Tuning an antibody against Cas1

The target was the CRISPR-associated protein Cas1 from Betaproteobacteria, possibly a single domain of it.

Target sequence: MYHILNTLYIMTPNAYAHLENNTLRVDVEREKRSQVPLHHLGAVVCFGNIMISPALMHRCADDGINFVLLDSNGRFKARLESAVSGNIFATSGAISKSSR

Starting antibody Fv, numbered sequentially along its heavy (H:) and light (L:) chains: VH: QVQLQQSDAELVKPGASVKISCKASGYTYTDPEIHWVKQKPEQGLEWIGYILLGSGSTKYNEKFKGKATLTADKSSSTAYMQLNSLTSEDSAVYFCKMDSSYYWGQGTTLTVSS VL: DIVMTQSQKFMSTSLGNRVSVTCKASQNIGILLAWFQQKPGQSPKTLIYSAGTRYSGVPDRFTGSGSGTDFTLTINNVQSEDLAEYFCQQYYSVPFTFGGGTKLEIK

The predicted pose of the binder on its target:
């Protein structure tokens, strides 16, 4: 896992990203691997098999923190855009016209 | 590993209130996310809401606002769901679960009977 | 609310066969879909999250696929212990809705 500028990169398979107070916490094999204050983040990029809790997604959407979901090879899968109403993905119609 | 132990089955009268508990153990973080789910035979599963045990932060299915109130006791690692103004439509098995993809409790059967 | 549709309420198969359970979302949910297994008299158990990622300890004969609106849970080499009801759930937006379930039977 990497924290470069204000972007957190989560690459460890089967990592669990979740909310703990005002932080994004990452656990791997039920052990704490990393914990980053949300106010430091502008984006989170996840590679492959990463579990993301609904509460974290809602909080990030409220705070303007974007999620980008990539497969294990770095190919684009989805992006969670910030929205006032919660963790709504951009429609795949809009995304599929500009990316795979 | 992680366990979710729910309170025993309840038999209650219409108009009453009930408080169902869900005790979580076997985790190492301070703010686990507990979801509540209603299951009626033949009608499937309905998501009620979630609560973060540490902070007490909640999110509700709009359908259950006013019916369900989610609370937490951080010191005992226990989530609670109170159901108010009970009717026969509230008769169901209620599950707690740790977030959308992890552990489920054993379920608490609620029977509302006159 | 996002409607999750499991069009087949019942599916029949024989031991050792391959079976596919489908789930369709009323709008794009990306990959934010989970699959659950519920055996009679038991609470549900998580099989798959993020559309295709097996939860720890789930046999590799269970595979999930799909993105957007069309999702499939495939059970290869069906075993007797796989006889259950299978539900999908989206966790893309509140409320996090479930499919109606698919009961797997042996003929």
């Amino acid at each position: 896992m990497y924290h470069i500028l204000n972007t957190l990169y989560i690459m460890t398979p089967n990592a669990y990203a979740h909310l703990e107070n005002n932080t994004l916490r990452v656990d791997v094999e039920r052990e704490k691997r990393s914990q980053v204050p949300l106010h430091h983040l502008g984006a989170v990029v996840c590679f492959g098999n990463i579990m993301i809790s609904p509460a974290l997604m809602h909080r990030c959407a409220d705070d303007g923190i974007n999620f980008v979901l990539l497969d294990s090879n770095g190919r684009f899968k989805a992006r969670l855009e910030s929205a006032v109403s919660g963790n709504i993905f951009a429609t795949s119609g809009a995304i599929s016209k500009s990316s795979r | 590993q992680v366990q979710l132990q729910q309170s025993d089955a309840e038999l209650v009268k219409p108009g009453a209130s009930v408080k169902i508990s869900c005790k979580a153990s076997g985790y190492t973080y301070t703010d686990p996310e507990i979801h509540w789910v209603k299951q009626k035979p033949e009608q499937g599963l309905e998501w009620i809401g979630y609560i973060l045990l540490g902070s007490g932060s909640t999110k509700y299915n709009e359908k259950f606002k006013g019916k369900a109130t989610l609370t937490a006791d951080k010191s005992s690692s226990t989530a609670y769901m109170q159901l108010n103004s009970l009717t026969s439509e509230d008769s169901a098995v209620y599950f707690c679960k740790m977030d959308s993809s992890y552990y489920w409790g054993q379920g608490t059967t609620l029977t509302v009977s006159s | 609310d996002i409607v999750m549709t499991q069009s087949q309420k019942f599916m029949s198969t024989s031991l050792g066969n391959r079976v596919s359970v489908t789930c369709k979302a009323s709008q794009n949910i990306g990959i934010l879909l989970a699959w659950f297994q519920q055996k009679p008299g038991q609470s549900p158990k998580t099989l798959i999250y993020s559309a295709g990622t097996r939860y720890s300890g789930v046999p590799d004969r269970f595979t999930g696929s799909g993105s957007g609106t069309d999702f499939t849970l495939t059970i290869n080499n069906v075993q007797s212990e796989d006889l259950a009801e299978y539900f999908c759930q989206q966790y893309y937006s509140v409320p996090f809705t479930f499919g109606g379930g698919t009961k797997l039977e042996i003929k």

All structures and outcomes here came from computational prediction, not measurement.

The first mutant changed L:tyrosine 55 to phenylalanine and L:phenylalanine 96 to leucine. L:Tyr55 had no stable target contact, while L:Phe96 rested against the target's Pro54. Predicted binding was essentially unchanged, and the starting design remained the current lead. L:Phe55 reached the target's Met51 and L:Leu96 still met Pro54. Elsewhere, a new salt bridge from H:Lys59 to the target's Asp62 may have been offset by lost heavy-chain packing.

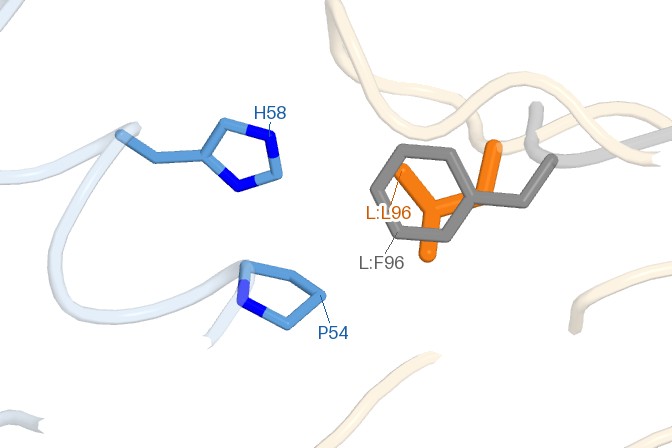
L:phenylalanine 96 to leucine near the target's Pro54 and His58, with the old side chain gray, the new one orange and target residues blue. Dashes in these pictures mark polar contacts in a single prediction; the text goes by what most predictions agree on, which may be fewer bonds.

The next mutant paired L:tyrosine 55 to phenylalanine with L:tyrosine 92 to glutamine, replacing a ring that lay against the target's Phe89. The modelled interaction got weaker. L:Phe55 again found Met51, but L:Gln92 made no lasting contact, so losing the aromatic pairing was a plausible cost.

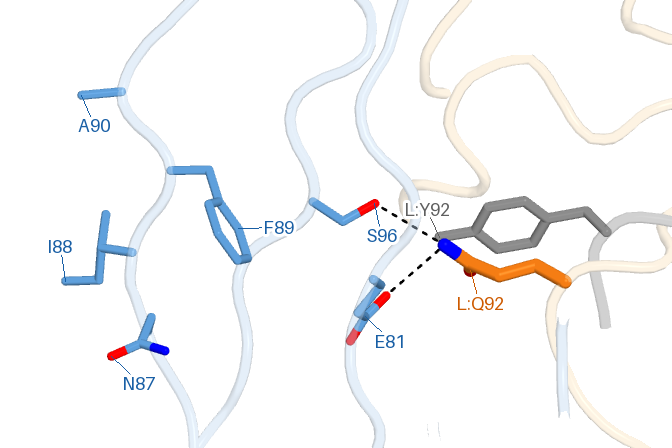
L:tyrosine 92 to glutamine, with target residues including Asn87, Ile88 and Phe89.

Another mutant combined L:threonine 53 to asparagine with L:phenylalanine 96 to leucine. The threonine had hydrogen-bonded to the target's Asn49, and the phenylalanine had touched Pro54. This pair was predicted to strengthen binding and became the current lead. L:Asn53 lay against Asn49 without the hydrogen bond, L:Leu96 kept Pro54, and H:Ser100 took over packing on the target's Tyr16 from H:Asp99. Those contacts did not readily explain the gain.

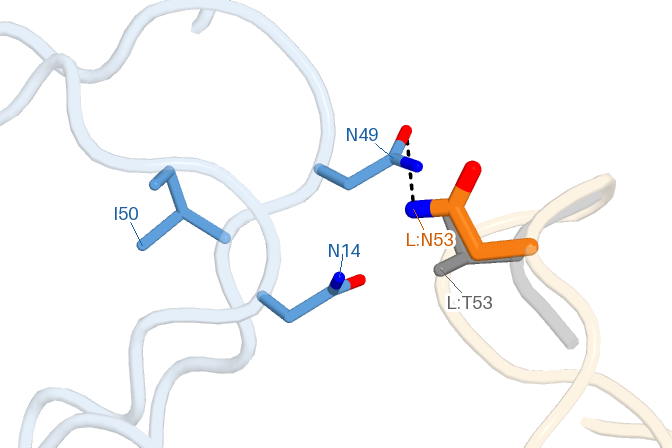
L:threonine 53 to asparagine beside the target's Asn14, Asn49 and Ile50.

Then came H:glutamate 33 to glutamine with L:tyrosine 91 to phenylalanine. H:Glu33 had hydrogen-bonded to the target's Ser53 and Ala55 backbone, and L:Tyr91 had leaned on Pro54. The mutant underperformed badly in silico and could not be placed reliably on the target. A carboxylate suits the exposed backbone NH groups at the start of a helix, so neutralizing it may have been costly, though the missing tyrosine hydroxyl could also have mattered.

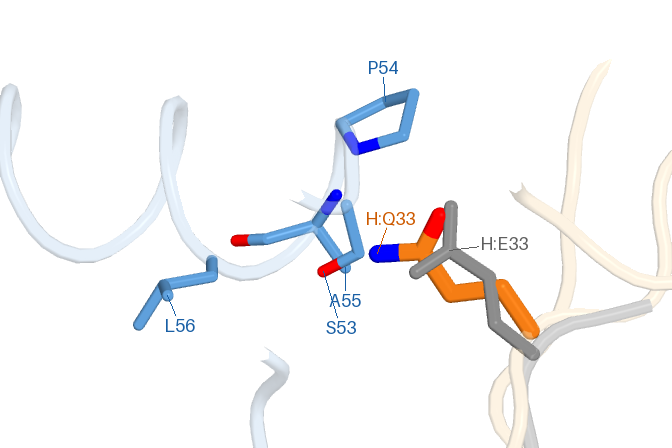
H:glutamate 33 to glutamine, overlaid on the lead's pose by the target's Ser53, Pro54 and Ala55.

H:glutamate 33 to lysine was tried with L:tyrosine 49 to glycine, altering the same hydrogen-bonding residue and a framework ring that touched the target's Met51. Predicted binding fell sharply, and no dependable pose emerged. Lysine cannot accept the hydrogen bonds that glutamate did, and glycine has no side chain to cover methionine; either might have been responsible.

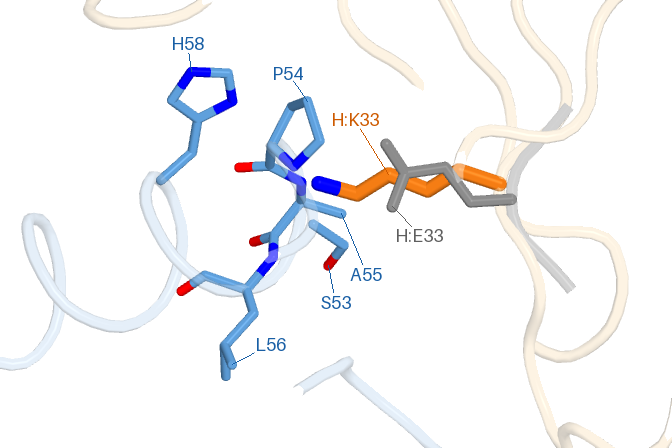
H:glutamate 33 to lysine, superimposed on the lead's pose near the target's Ser53, Ala55 and His58.

The following mutant changed H:tyrosine 50 to threonine and L:tyrosine 91 to isoleucine. Both rings had touched the target's Pro54, and H:Tyr50 also lay against Ala55 and hydrogen-bonded to His58. The modelled interaction became much weaker. The antibody shifted, with L:Ile91 contacting Pro54, Met57 and, through its backbone, His58, while H:Thr50 lost touch. H:Leu52 and L:Val94 lost their packing too, suggesting that the shorter side chains could not hold the target helix in the same position.

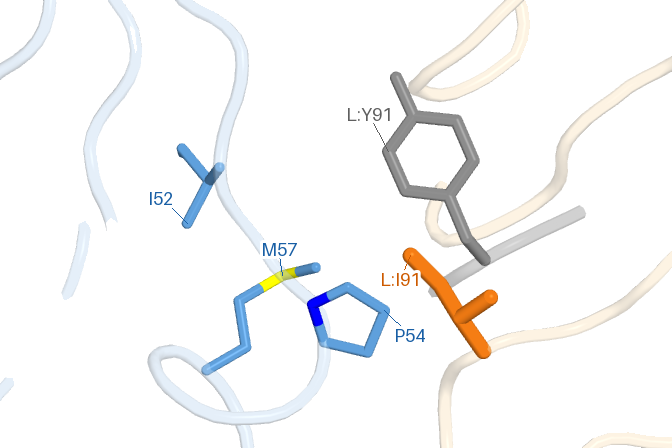
L:tyrosine 91 to isoleucine among the target's Ile52, Pro54 and Met57.

H:tyrosine 50 to histidine came with L:asparagine 53 to threonine, changing the ring along the target's Pro54, Ala55 and His58 and reverting the neighbor of its Asn49. This was predicted to weaken binding greatly, and the pose was uncertain. Since the starting design had accommodated threonine, suspicion fell on the histidine, which is shorter and more polar than tyrosine.

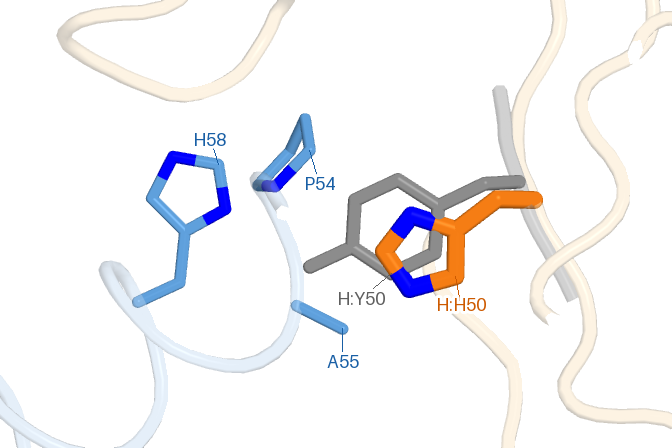
H:tyrosine 50 to histidine next to the target's Pro54, Ala55 and His58.

Next were H:aspartate 31 to arginine and L:serine 50 to valine. The aspartate had sat against the target's Glu20 and hydrogen-bonded to its Asn21 backbone; the serine only grazed Ile50. In silico, the mutant fell far behind the current lead. H:Arg31 stayed by Glu20 but lost the backbone bond, and L:Val50 found no partner. H:Thr30 lost its own bond to Glu20 and H:Tyr29 left the target's His18, so the bulky arginine may have disturbed the loop despite its complementary charge.

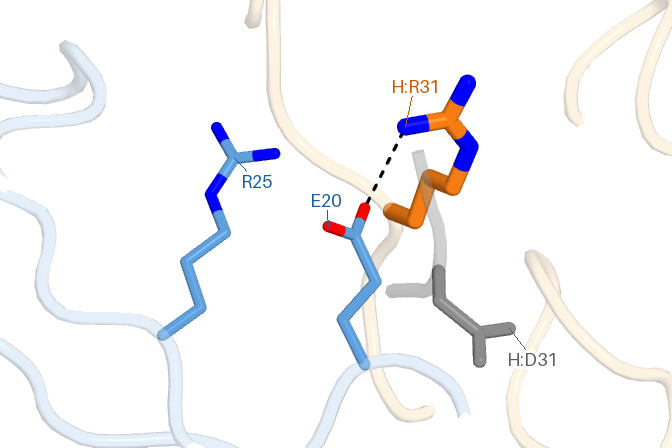
H:aspartate 31 to arginine near the target's Glu20 and Arg25, with the earlier binder laid onto the new pose.

Another pairing was H:tyrosine 102 to glutamine and L:tyrosine 92 to glutamine. In the current lead, H:Tyr102 had no persistent target contact, and L:Tyr92 rested on the target's Leu80. The modelled interaction got stronger, and both mutations were carried forward. H:Gln102 stayed clear of the target and L:Gln92 just brushed His58, which explained little. The light-chain mutation had earlier appeared in a weaker mutant, so its effect may have depended on the partner mutation or on the ring no longer touching Phe89.

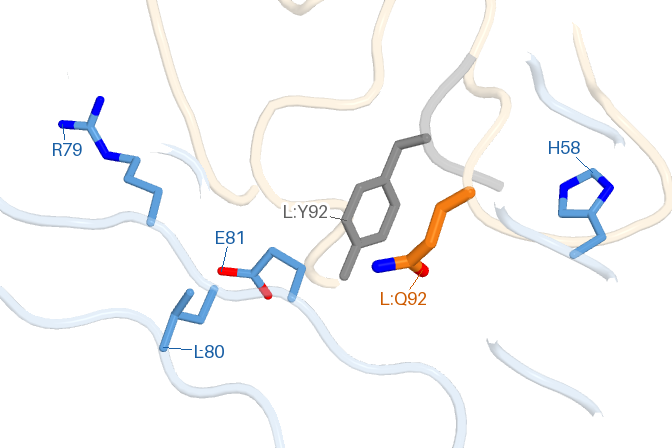
L:tyrosine 92 to glutamine with the target's His58, Arg79, Leu80 and Glu81.

H:tyrosine 29 to methionine was combined with L:tyrosine 91 to arginine. H:Tyr29 had spanned the target's Tyr16, His18 and Asp27, while L:Tyr91 had contacted Pro54, Met57 and, by a backbone hydrogen bond, His58. Predicted binding dropped steeply, with no trustworthy pose. The pair probably disturbed two patches at once, taking a flat ring off the target's strands and putting a charge beside nonpolar helix residues.

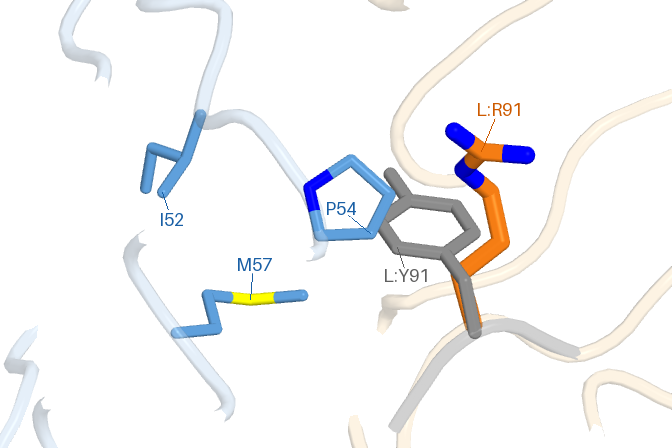
L:tyrosine 91 to arginine, overlaid on the lead's pose by the target's Ile52, Pro54 and Met57.

H:aspartate 31 to arginine returned alongside L:tyrosine 49 to serine. The old residues had touched the target's Glu20 and Met51, respectively. This mutant heavily underperformed in silico, and its placement was unresolved. Both positions had already featured in large predicted losses, so arginine's bulk and the loss of a ring over Met51 were both credible causes.

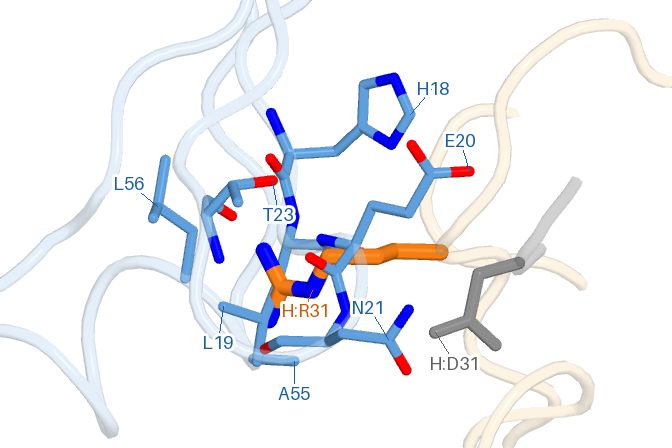
H:aspartate 31 to arginine, superimposed on the lead's pose near the target's Leu19, Glu20 and Asn21.

A further mutant changed H:leucine 52 to isoleucine and L:glycine 30 to serine. The leucine had nestled against the target's Leu19, whereas the glycine had no regular contact. The pair was predicted to weaken binding. H:Ile52 lost Leu19 and only skimmed the target's Ala55, and L:Ser30 made slight contact with its Ala78. Isoleucine branches nearer the backbone, which may have spoiled the hydrophobic fit.

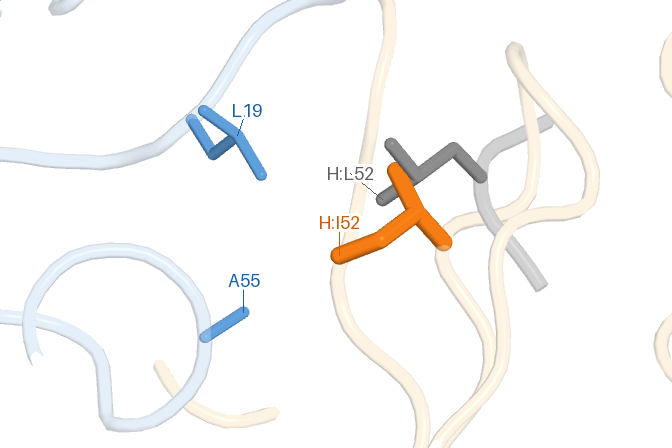
H:leucine 52 to isoleucine beside the target's Leu19 and Ala55.

L:isoleucine 29 to lysine was tested with L:tyrosine 55 to phenylalanine. L:Ile29 made no consistent target contact, and L:Tyr55 by now touched the target's Met51. The mutant outperformed the current lead in silico and replaced it. L:Lys29 remained out of contact, L:Phe55 kept Met51, and H:Tyr50 gained packing against the target's His58. A less polar ring could suit methionine, but earlier mutants carrying it had not improved, so the cause stayed unclear.

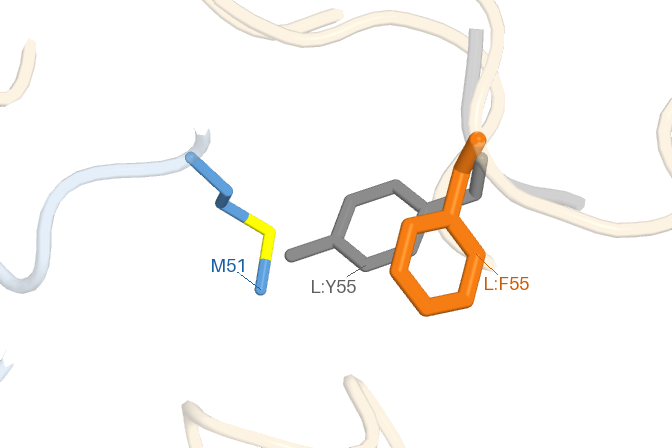
L:tyrosine 55 to phenylalanine next to the target's Met51.

H:serine 100 to threonine was then paired with L:tyrosine 49 to histidine. The serine had touched the target's Tyr16 and bonded to it through its own backbone, while the tyrosine covered Met51. The modelled interaction weakened dramatically. Both replacements kept their partners, but the backbone bond vanished, as did the bond from H:Glu33 to the target's Ser53 and packing by H:Asp31 and H:Asp99. Threonine's extra methyl or histidine's smaller ring may have displaced the surrounding loops.

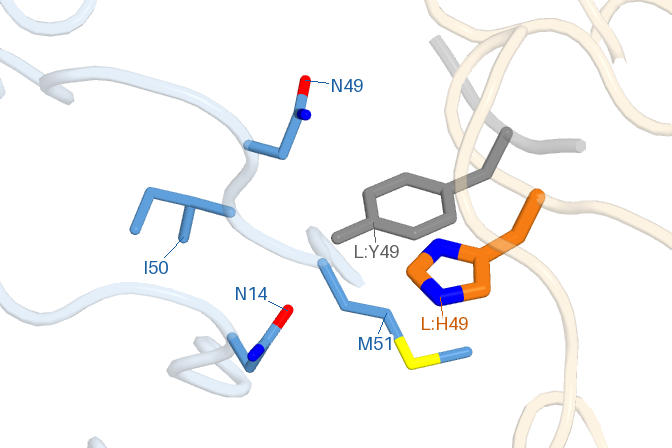
L:tyrosine 49 to histidine near the target's Asn49, Ile50 and Met51.

Another mutant carried H:leucine 52 to tyrosine and H:aspartate 99 to glutamate. H:Leu52 had touched the target's Leu19 and Ala55, and H:Asp99 had hydrogen-bonded to Tyr16 and lain against Ser53. Predicted binding was far weaker. H:Tyr52 kept both neighbors, and H:Glu99 reached the target's Pro54 but lost the Tyr16 bond. H:Tyr50 also lost its Pro54 contact and His58 bond, suggesting that the larger side chains crowded the site.

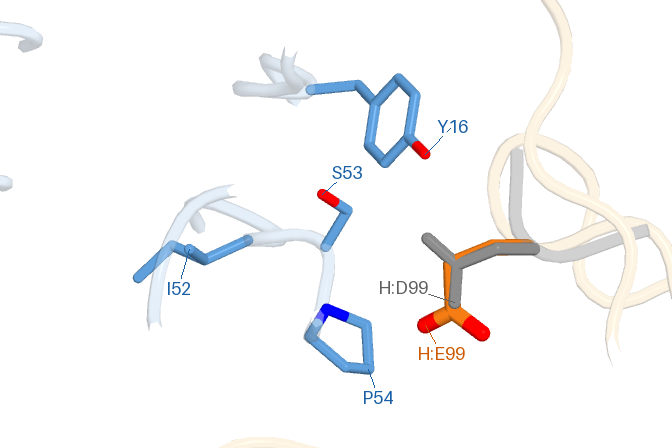
H:aspartate 99 to glutamate among the target's Tyr16, Ile52, Ser53 and Pro54.

The best design overall carried H:Gln102, L:Lys29, L:Asn53, L:Phe55, L:Gln92 and L:Leu96. It had a confidently modelled interface and was predicted to bind far more strongly than the start.

Final sequence: VH: QVQLQQSDAELVKPGASVKISCKASGYTYTDPEIHWVKQKPEQGLEWIGYILLGSGSTKYNEKFKGKATLTADKSSSTAYMQLNSLTSEDSAVYFCKMDSSQYWGQGTTLTVSS VL: DIVMTQSQKFMSTSLGNRVSVTCKASQNKGILLAWFQQKPGQSPKTLIYSAGNRFSGVPDRFTGSGSGTDFTLTINNVQSEDLAEYFCQQYQSVPLTFGGGTKLEIK

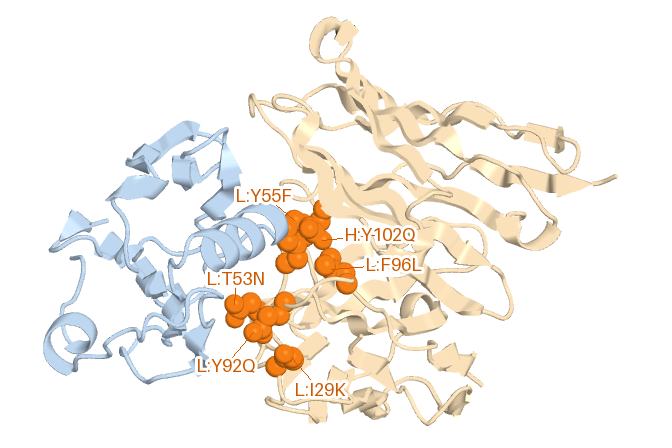
The final complex, with the target pale blue, the antibody pale orange and the changed side chains as orange spheres.

The predictions favored a close fit around the target's Pro54 to His58 helical stretch. That meant an acidic H:Glu33 bonding to Ser53 and the Ala55 backbone, tyrosines at H:50 and L:91, and nonpolar support from L:Leu32, L:Val94 and L:Leu96, with H:Lys59 pairing with the target's Asp62 farther along. On the target's strands, they favored an aromatic H:Tyr29, short hydrogen-bonding H:Asp99 and H:Ser100 at Tyr16, compact H:Thr30 and H:Asp31 at Glu20, and H:Leu52 against Leu19. The target's Met51 was best served by the rings of L:Tyr49 and L:Phe55.

The models disfavored removing the charge at H:33, shrinking the contacting tyrosines, placing arginine at H:31 or L:91, and even modest reshaping at H:52, H:99 or H:100. Because mutations came in pairs, each of these assignments remained an inference. The predicted gains came from mutants that left the heavy chain's anchors intact and made conservative or peripheral changes around them.